Q: The target is a DUF3764 domain-containing protein from Chloroflexota, possibly just one domain of it.

Target sequence: MSTIMVINNTVEDYDRWRAIFDSQKDARLEYGIVQKALYQNKAEPNKVIGIFEVEDMARVQAYMKHIEEAGIMDDAGLIDNQATPVNDVS

Starting design, an 87-residue minibinder: SEEKTEILVFNLAYDTIMSRFTIRLIDRTIKRMKHEVETGEPGGATLEEYEEAKPVMLAYKKELKKLVPILEKQLAEAEAELARLQQ

Here is the predicted structure of the unmutated complex.
């Protein structure tokens, strides 16, 4: 059963982060992570919210290890991240 | 239960990775602020901002350095338990 993850990022520079984020689409798909939505804070352009459907949490863990080992978090200029699994209660 | 252990493994792995990342981020932030003060970068850190922030960031880094090996041990234990439950 899939899970929805809400990701809140604060980044140094949206355009720099976005280029690297977009480059990781195929990698995310390989780990069972599908983008459902991406939002940018109207007042704070370097704050973004992502909604992702994830196949399972073990694969998310493996993806997180991958981006850590590859230095992608540092290269993308990440400042803060919160990752929250959520239920759809609508 | 297996599900509770899976969640624990994910949370410990997440906290471990983010703690190691935050240590690196603190180091880069201190270096960047120092450079901005030294060069007078427009919009960059002022001397007052740097002097106020640096000891707070270093104190936090010190606590994270203590925390990381604890999290790594807990993660290894949780992973071993999960493997046992899934055999």
């Amino acid at each position: 059963m899939s899970t929805i993850m809400v990701i809140n990022n604060t980044v140094e520079d949206y355009d720099r982060w976005r280029a690297i984020f977009d480059s990781q689409k195929d990698a995310r798909l390989e780990y069972g992570i599908v983008q459902k939505a991406l939002y940018q804070n109207k007042a704070e352009p370097n704050k973004v919210i992502g909604i992702f459907e994830v196949e399972d949490m073990a694969r998310v863990q493996a993806y997180m290890k991958h981006i850590e080992e590859a230095g992608i978090m540092d290269d993308a200029g990440l400042i803060d991240n919160q990752a929250t699994p959520v239920n759809d209660v609508s | 239960s297996e599900e509770k252990t899976e969640i624990l493994v994910f949370n410990l792995a997440y906290d471990t990775i983010m703690s190691r990342f935050t240590i690196r981020l603190i180091d880069r932030t201190i270096k960047r602020m120092k450079h901005e003060v030294e060069t007078g970068e427009p919009g960059g850190a002022t001397l007052e901002e740097y002097e106020e922030a640096k000891p707070v960031m270093l104190a936090y880094k010190k606590e994270l350095k203590k925390l990381v090996p604890i999290l790594e041990k807990q993660l290894a234990e949780a992973e071993a338990e999960l493997a046992r439950l899934q055999q």

What is the site like?

A: The structures and binding outcomes here all come from computation, not measurement. The binder's first helix lies across target helices and strands. Its Phe10 sits among the target's Met5, Met57, Val60 and Met64, and its Tyr14 hydrogen-bonds to target Asn81 and Ala83. Further along, binder Arg20 pairs with target Glu68, and binder Arg24 and Arg28 with target Asp74. Each mutant is compared with the reference, the best design so far.

Q: Are Y14T, M18W and R20L together positive, negative or null for affinity?

A: Negative, by prediction. Trp18 reaches more of the target, but the small Thr14 loses tyrosine's hydrogen bonds, and uncharged Leu20 cannot pair with target Glu68. Binder Arg24 also loses its salt bridge. The polar losses may outweigh the added packing.

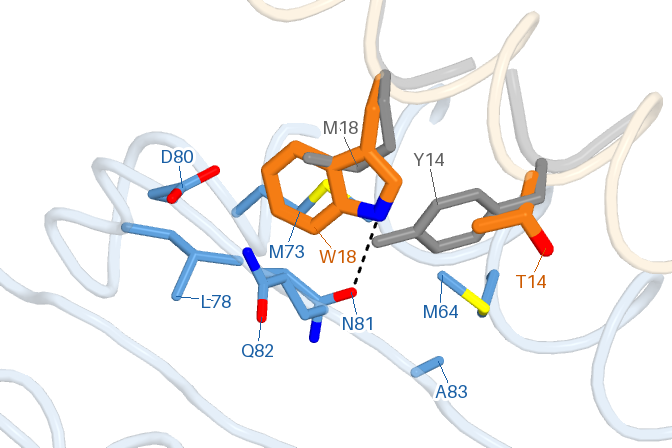
M18W and Y14T near Met64, Met73 and Asn81, with old side chains gray, new ones orange and target residues blue. Only one of the repeated predictions is pictured each time, with dashes for its possible hydrogen bonds; the text counts only contacts that most of the models share.

Q: Is F10I with R24K favourable for binding?

A: No, it is predicted to be strongly unfavourable. Ile10 loses the ring's contacts with target Met5 and Met64. Lys24 keeps the positive charge but forms no steady bridge to target Asp74. Either loss could be responsible.

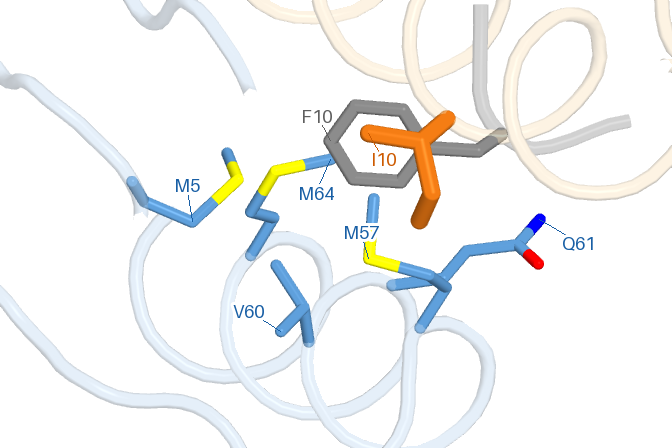
F10I beside target Met5, Met57, Val60 and Met64.

Q: Do Y14F, L25F and L75E reduce binding?

A: No, predicted binding holds. Phe14 has no hydroxyl and loses the hydrogen bonds, but packs against target Met64 and Asn81 through Ala83, which may compensate. Phe25 still meets target Ile79, and position 75 only grazes the target either way. The reference stays.

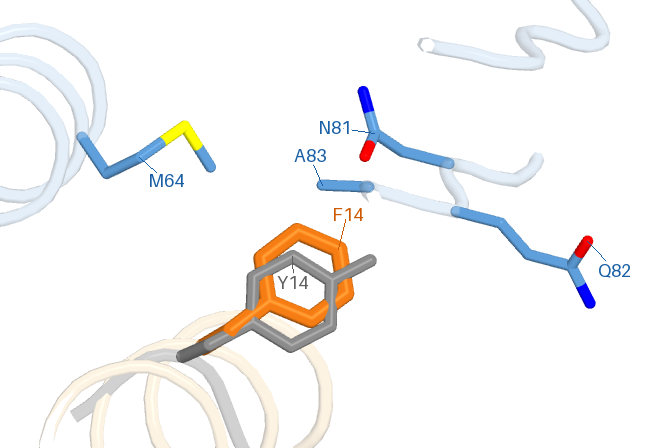
Y14F beside target Met64, Asn81, Gln82 and Ala83.

Q: Would the A13T mutant lose grip on the target?

A: No, its modelled grip tightens. Alanine only rests against target Gln61, whereas threonine also hydrogen-bonds to it and reaches target Met64. Having both a hydroxyl and a methyl seems to suit this partly polar spot. A13T enters the reference.

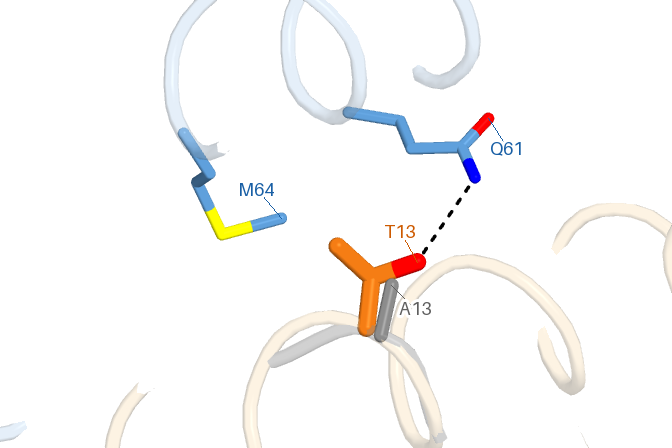
A13T beside target Gln61 and Met64.

Q: Is the combination F10Q, I17L and F21W neutral?

A: No, it is predicted to be highly detrimental. Polar Gln10 leaves the hydrophobic pocket and touches only target Gln61. Leu17 keeps isoleucine's partners, while Trp21 trades target Asp74 for Ile79 and Asp80. The pose shifts, and binder Thr13 loses its hydrogen bond. The vacated pocket is a plausible cause, though not an isolated one.

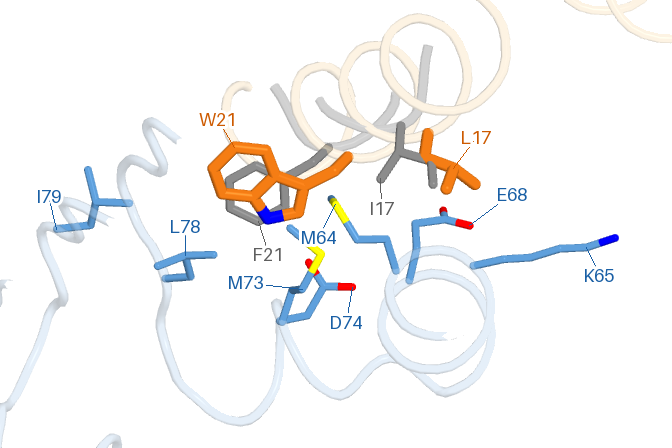
F21W and I17L near target Met64, Glu68, Met73 and Leu78.

Q: How does E6K rate for affinity?

A: Null, in the prediction. Glu6 has no steady partner, and Lys6 gains a salt bridge to target Asp56. Water may compete for this peripheral pairing, leaving little benefit. The reference keeps Glu6.

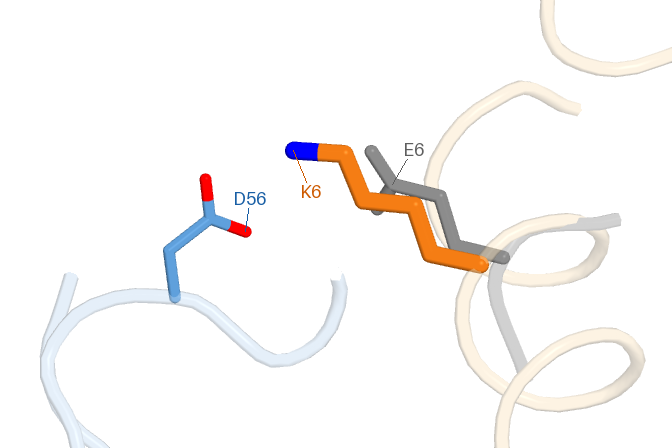
E6K beside target Asp56.

Q: Is R24A with R28V favourable?

A: No, computed binding is far weaker. Ala24 cannot bridge to target Asp74, and Val28 loses arginine's light touch on target Leu78. Both remove positive charge next to an acidic patch, which probably hurts.

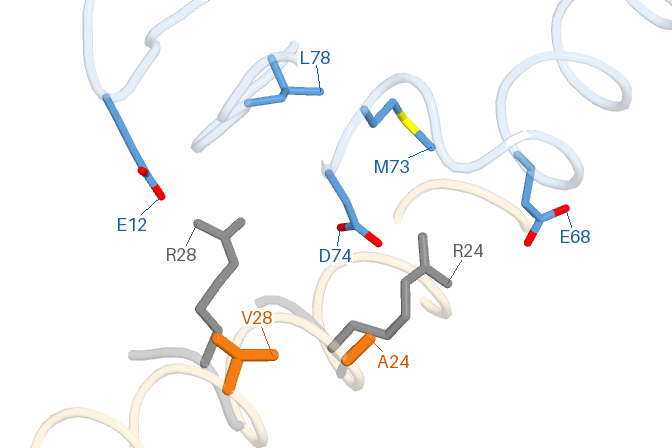
R24A and R28V near target Glu12, Glu68, Asp74 and Leu78.

Q: Do V9R, F10L and Y14K reduce binding?

A: Yes, the prediction is that they do. Arg9 rests on target Gln61 as valine does, and Leu10 keeps the pocket contacts except target Pro85. Lys14 retains some packing but none of tyrosine's hydrogen bonds, and putting a charge against target Met64 may be costly.

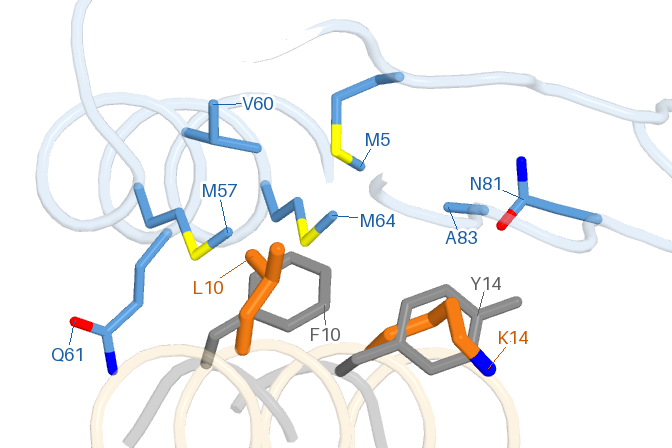
F10L and Y14K near target Met5, Met57, Met64 and Ala83.

Q: Would a mutant with I17T and R24I lose grip?

A: Yes, its predicted grip loosens greatly, and it has no reliable placement on the target. In the reference, Ile17 lies against target Met64, Lys65 and Glu68, and Arg24 pairs with Asp74. Shrinking one and neutralizing the other may remove too much support.

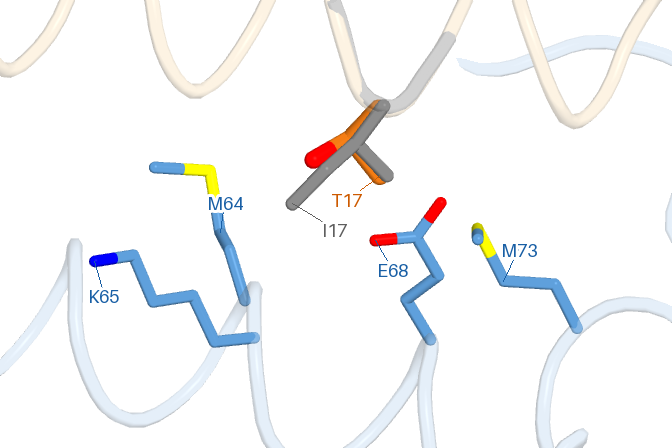
I17T laid onto the reference pose, near target Met64, Lys65, Glu68 and Met73.

Q: Is R24N alone neutral?

A: No, it is expected to weaken binding. Asparagine is polar but short and uncharged, and the bridge to target Asp74 disappears. This single change shows that Arg24 matters in its own right.

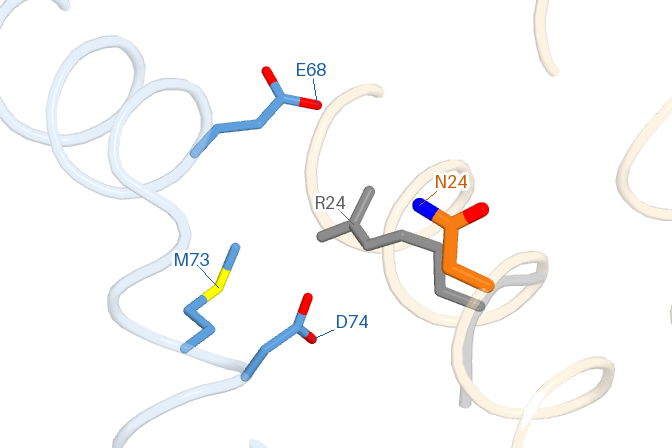
R24N near target Glu68, Met73 and Asp74.

Q: How do Y14D, M18F and E79V rate together?

A: Strongly negative in the prediction, with no dependable bound arrangement. Asp14 would put a charge where tyrosine packs on target Met64. Phe18 adds bulk where methionine makes little contact, and Val79, in the binder's second helix, cannot make glutamate's polar links to target Gln61 and Lys65. Their effects cannot be separated.

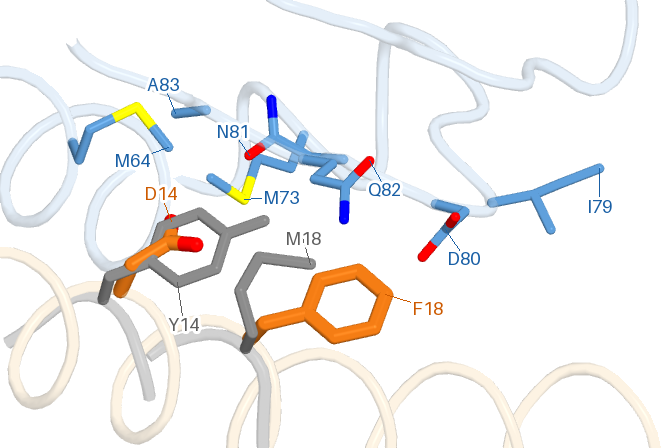
Y14D and M18F near target Met64, Met73, Asn81 and Ala83.

Q: Is R24L favourable?

A: No, it is modelled as unfavourable. Leucine loses the bridge to target Asp74 and finds no packing in exchange. Since asparagine also falls short, arginine's charge and reach are probably what count.

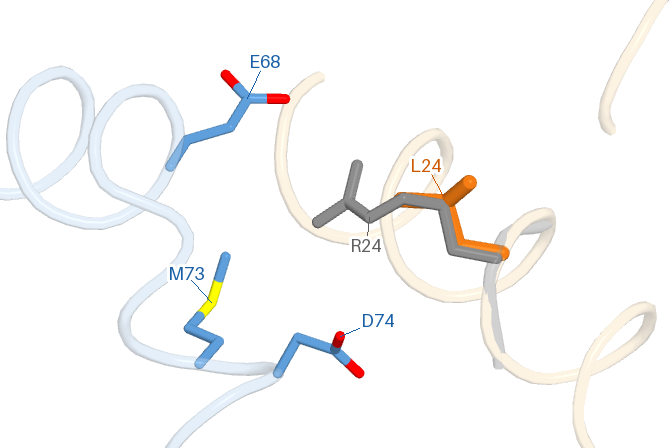
R24L near target Glu68, Met73 and Asp74.

Q: Do F10L, F21L and R28Y reduce binding?

A: No, computed binding is about level. Leu10 still occupies the pocket at target Met5, Met57 and Val60. Leu21 keeps only target Leu78, and Tyr28, like the arginine it replaces, just brushes the target. Neither phenylalanine ring looks essential in this combination, but the reference stays.

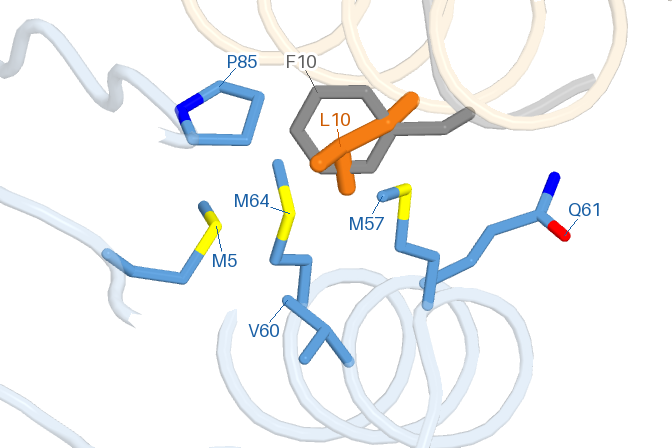
F10L among target Met5, Met57, Val60 and Met64.

Q: Would V9I with N11Y loosen the grip?

A: No, the grip is predicted to tighten. Ile9 keeps valine's contact with target Gln61. Asn11 has no steady partner, while Tyr11 packs against target Pro85. Aromatic rings pair well with proline, so this is the likelier source of the gain, though the changes come together. Both enter the reference.

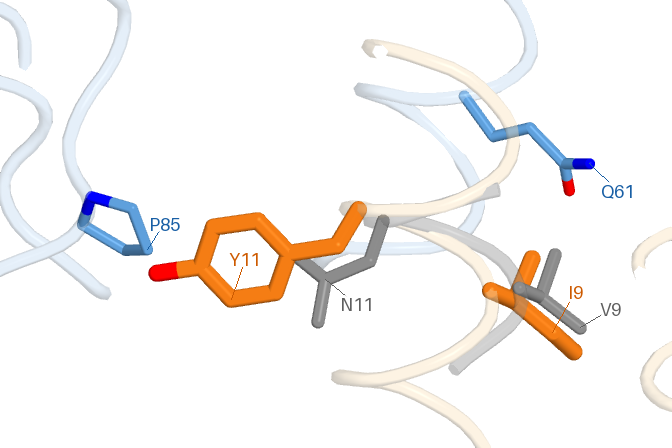
V9I and N11Y beside target Gln61 and Pro85.

Q: Is T16I neutral?

A: No, predicted binding drops sharply. Neither threonine nor isoleucine at this first-helix position makes a steady contact with the target, so the contacts do not explain the result.

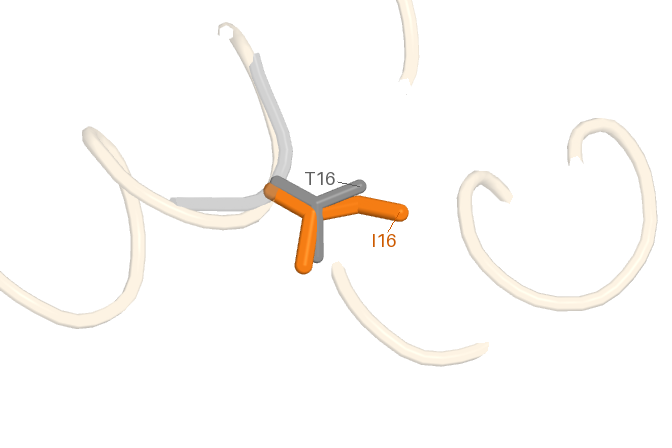
T16I, with no target residue close enough to be drawn.

Q: How does F21H with E49D rate?

A: Negative, as modelled. His21 keeps phenylalanine's partners and adds hydrogen bonds to target Asp74 and the Leu78 backbone, while binder Arg20 loses some packing on target Glu68. Position 49, in the second helix, has no target partner either way. The new bonds may not repay the cost of taking polar groups out of water.

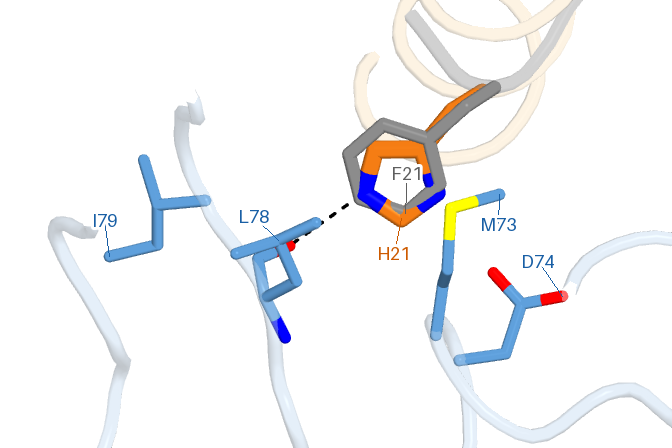
F21H beside target Met73, Asp74, Leu78 and Ile79.

Q: Are Y14M, F21S and L67K favourable together?

A: Yes, the prediction is favourable. Met14 gives up tyrosine's hydrogen bonds to the strand and packs against target Val60, Gln61 and Met64 on the helix. Ser21 only skims the surface that phenylalanine covers, and position 67 makes no steady contact before or after. Binder Ile7 gains target Met57 and binder Ile17 gains Met73, although Thr13 loses its hydrogen bond. The helix may settle better without the two rings. All three changes enter the reference.

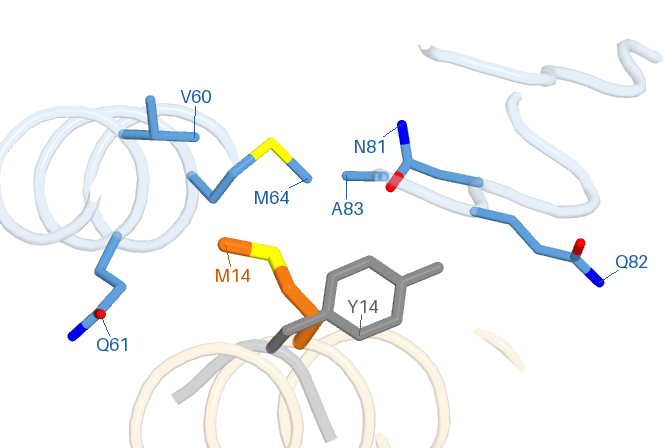
Y14M near target Val60, Gln61, Met64 and Asn81.

Q: Would the F10M mutant lose grip?

A: Yes, its expected grip loosens. Met10 keeps target Met5, Met57, Ala83 and Pro85 but loses Val60 and Gln61, and binder Ile7 slips off Met57. New hydrogen bonds from binder Thr13 and Glu79 do not make up for it. The slim chain probably fills the pocket less well than the ring.

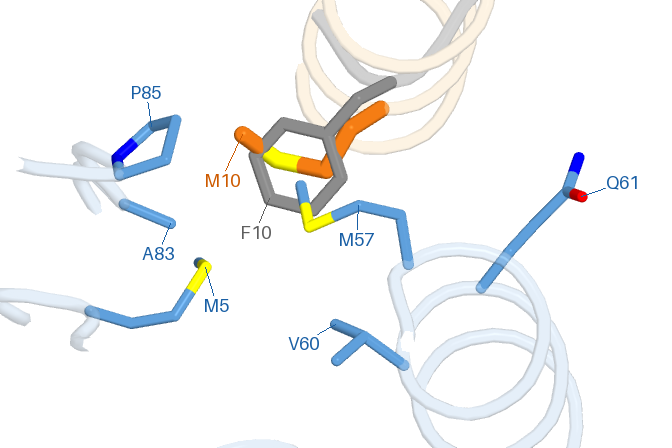
F10M among target Met5, Met57, Val60 and Pro85.

Q: Is L25I neutral?

A: Yes, neutral by prediction. Both side chains pack against target Ile79, so this contact seems tolerant of hydrophobic shape. The reference keeps Leu25.

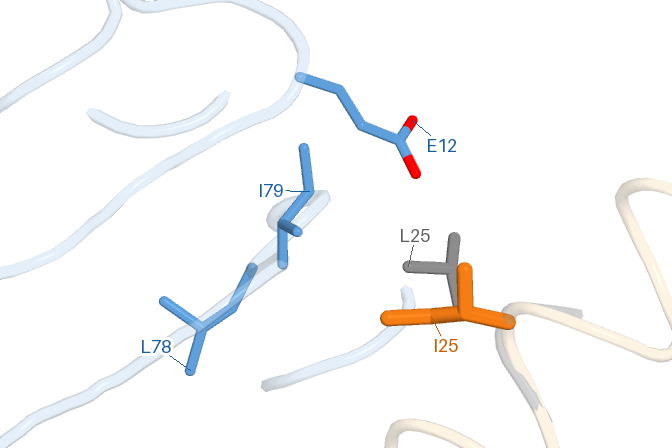
L25I near target Glu12, Leu78 and Ile79.

Q: Which design is best overall?

A: The one carrying V9I, N11Y, A13T, Y14M, F21S and L67K. It is predicted to bind far better than the starting design, with a confidently modelled interface.

Its sequence: SEEKTEILIFYLTMDTIMSRSTIRLIDRTIKRMKHEVETGEPGGATLEEYEEAKPVMLAYKKELKKKVPILEKQLAEAEAELARLQQ

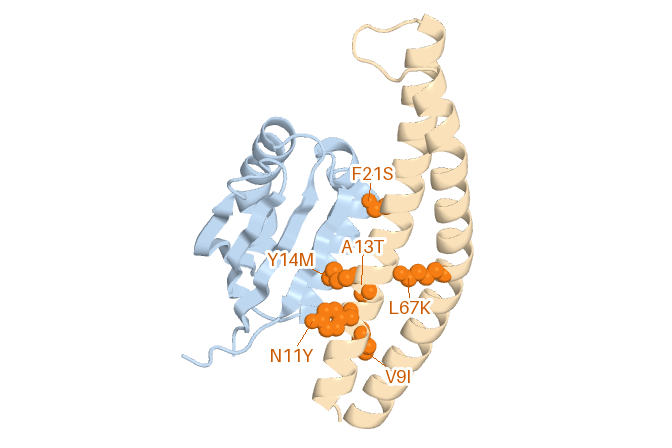
The whole final complex, with the target pale blue, the binder pale orange and side chains that differ from the start as orange spheres.

Q: What does this target want from a binder?

A: The predictions favour a helix with hydrophobic side chains at one end of the site and arginines at the other. Binder position 10 wants a bulky hydrophobe for the pocket at target Met5, Met57 and Val60. Phenylalanine beats methionine there, while leucine is tolerated in one combination. Threonine suits position 13 beside target Gln61. The best design also has Tyr11 on target Pro85, and Met14, Ile17 and Met18 along the surface from target Met64 to Met73, though the effect of each is not isolated. Position 21 can be small in that setting, and 25 accepts several hydrophobes.

At the acidic patch, the predictions favour Arg24, which in the best design bridges to target Glu68 and Asp74, flanked by binder Arg20 and Arg28. They argue against neutral replacements for Arg24 and against isoleucine in place of Thr16. Less certainly, since these come in combinations, they disfavour a polar residue at 10 or 17 and a charge at 14. An extra hydrogen bond or salt bridge does not by itself ensure better predicted binding.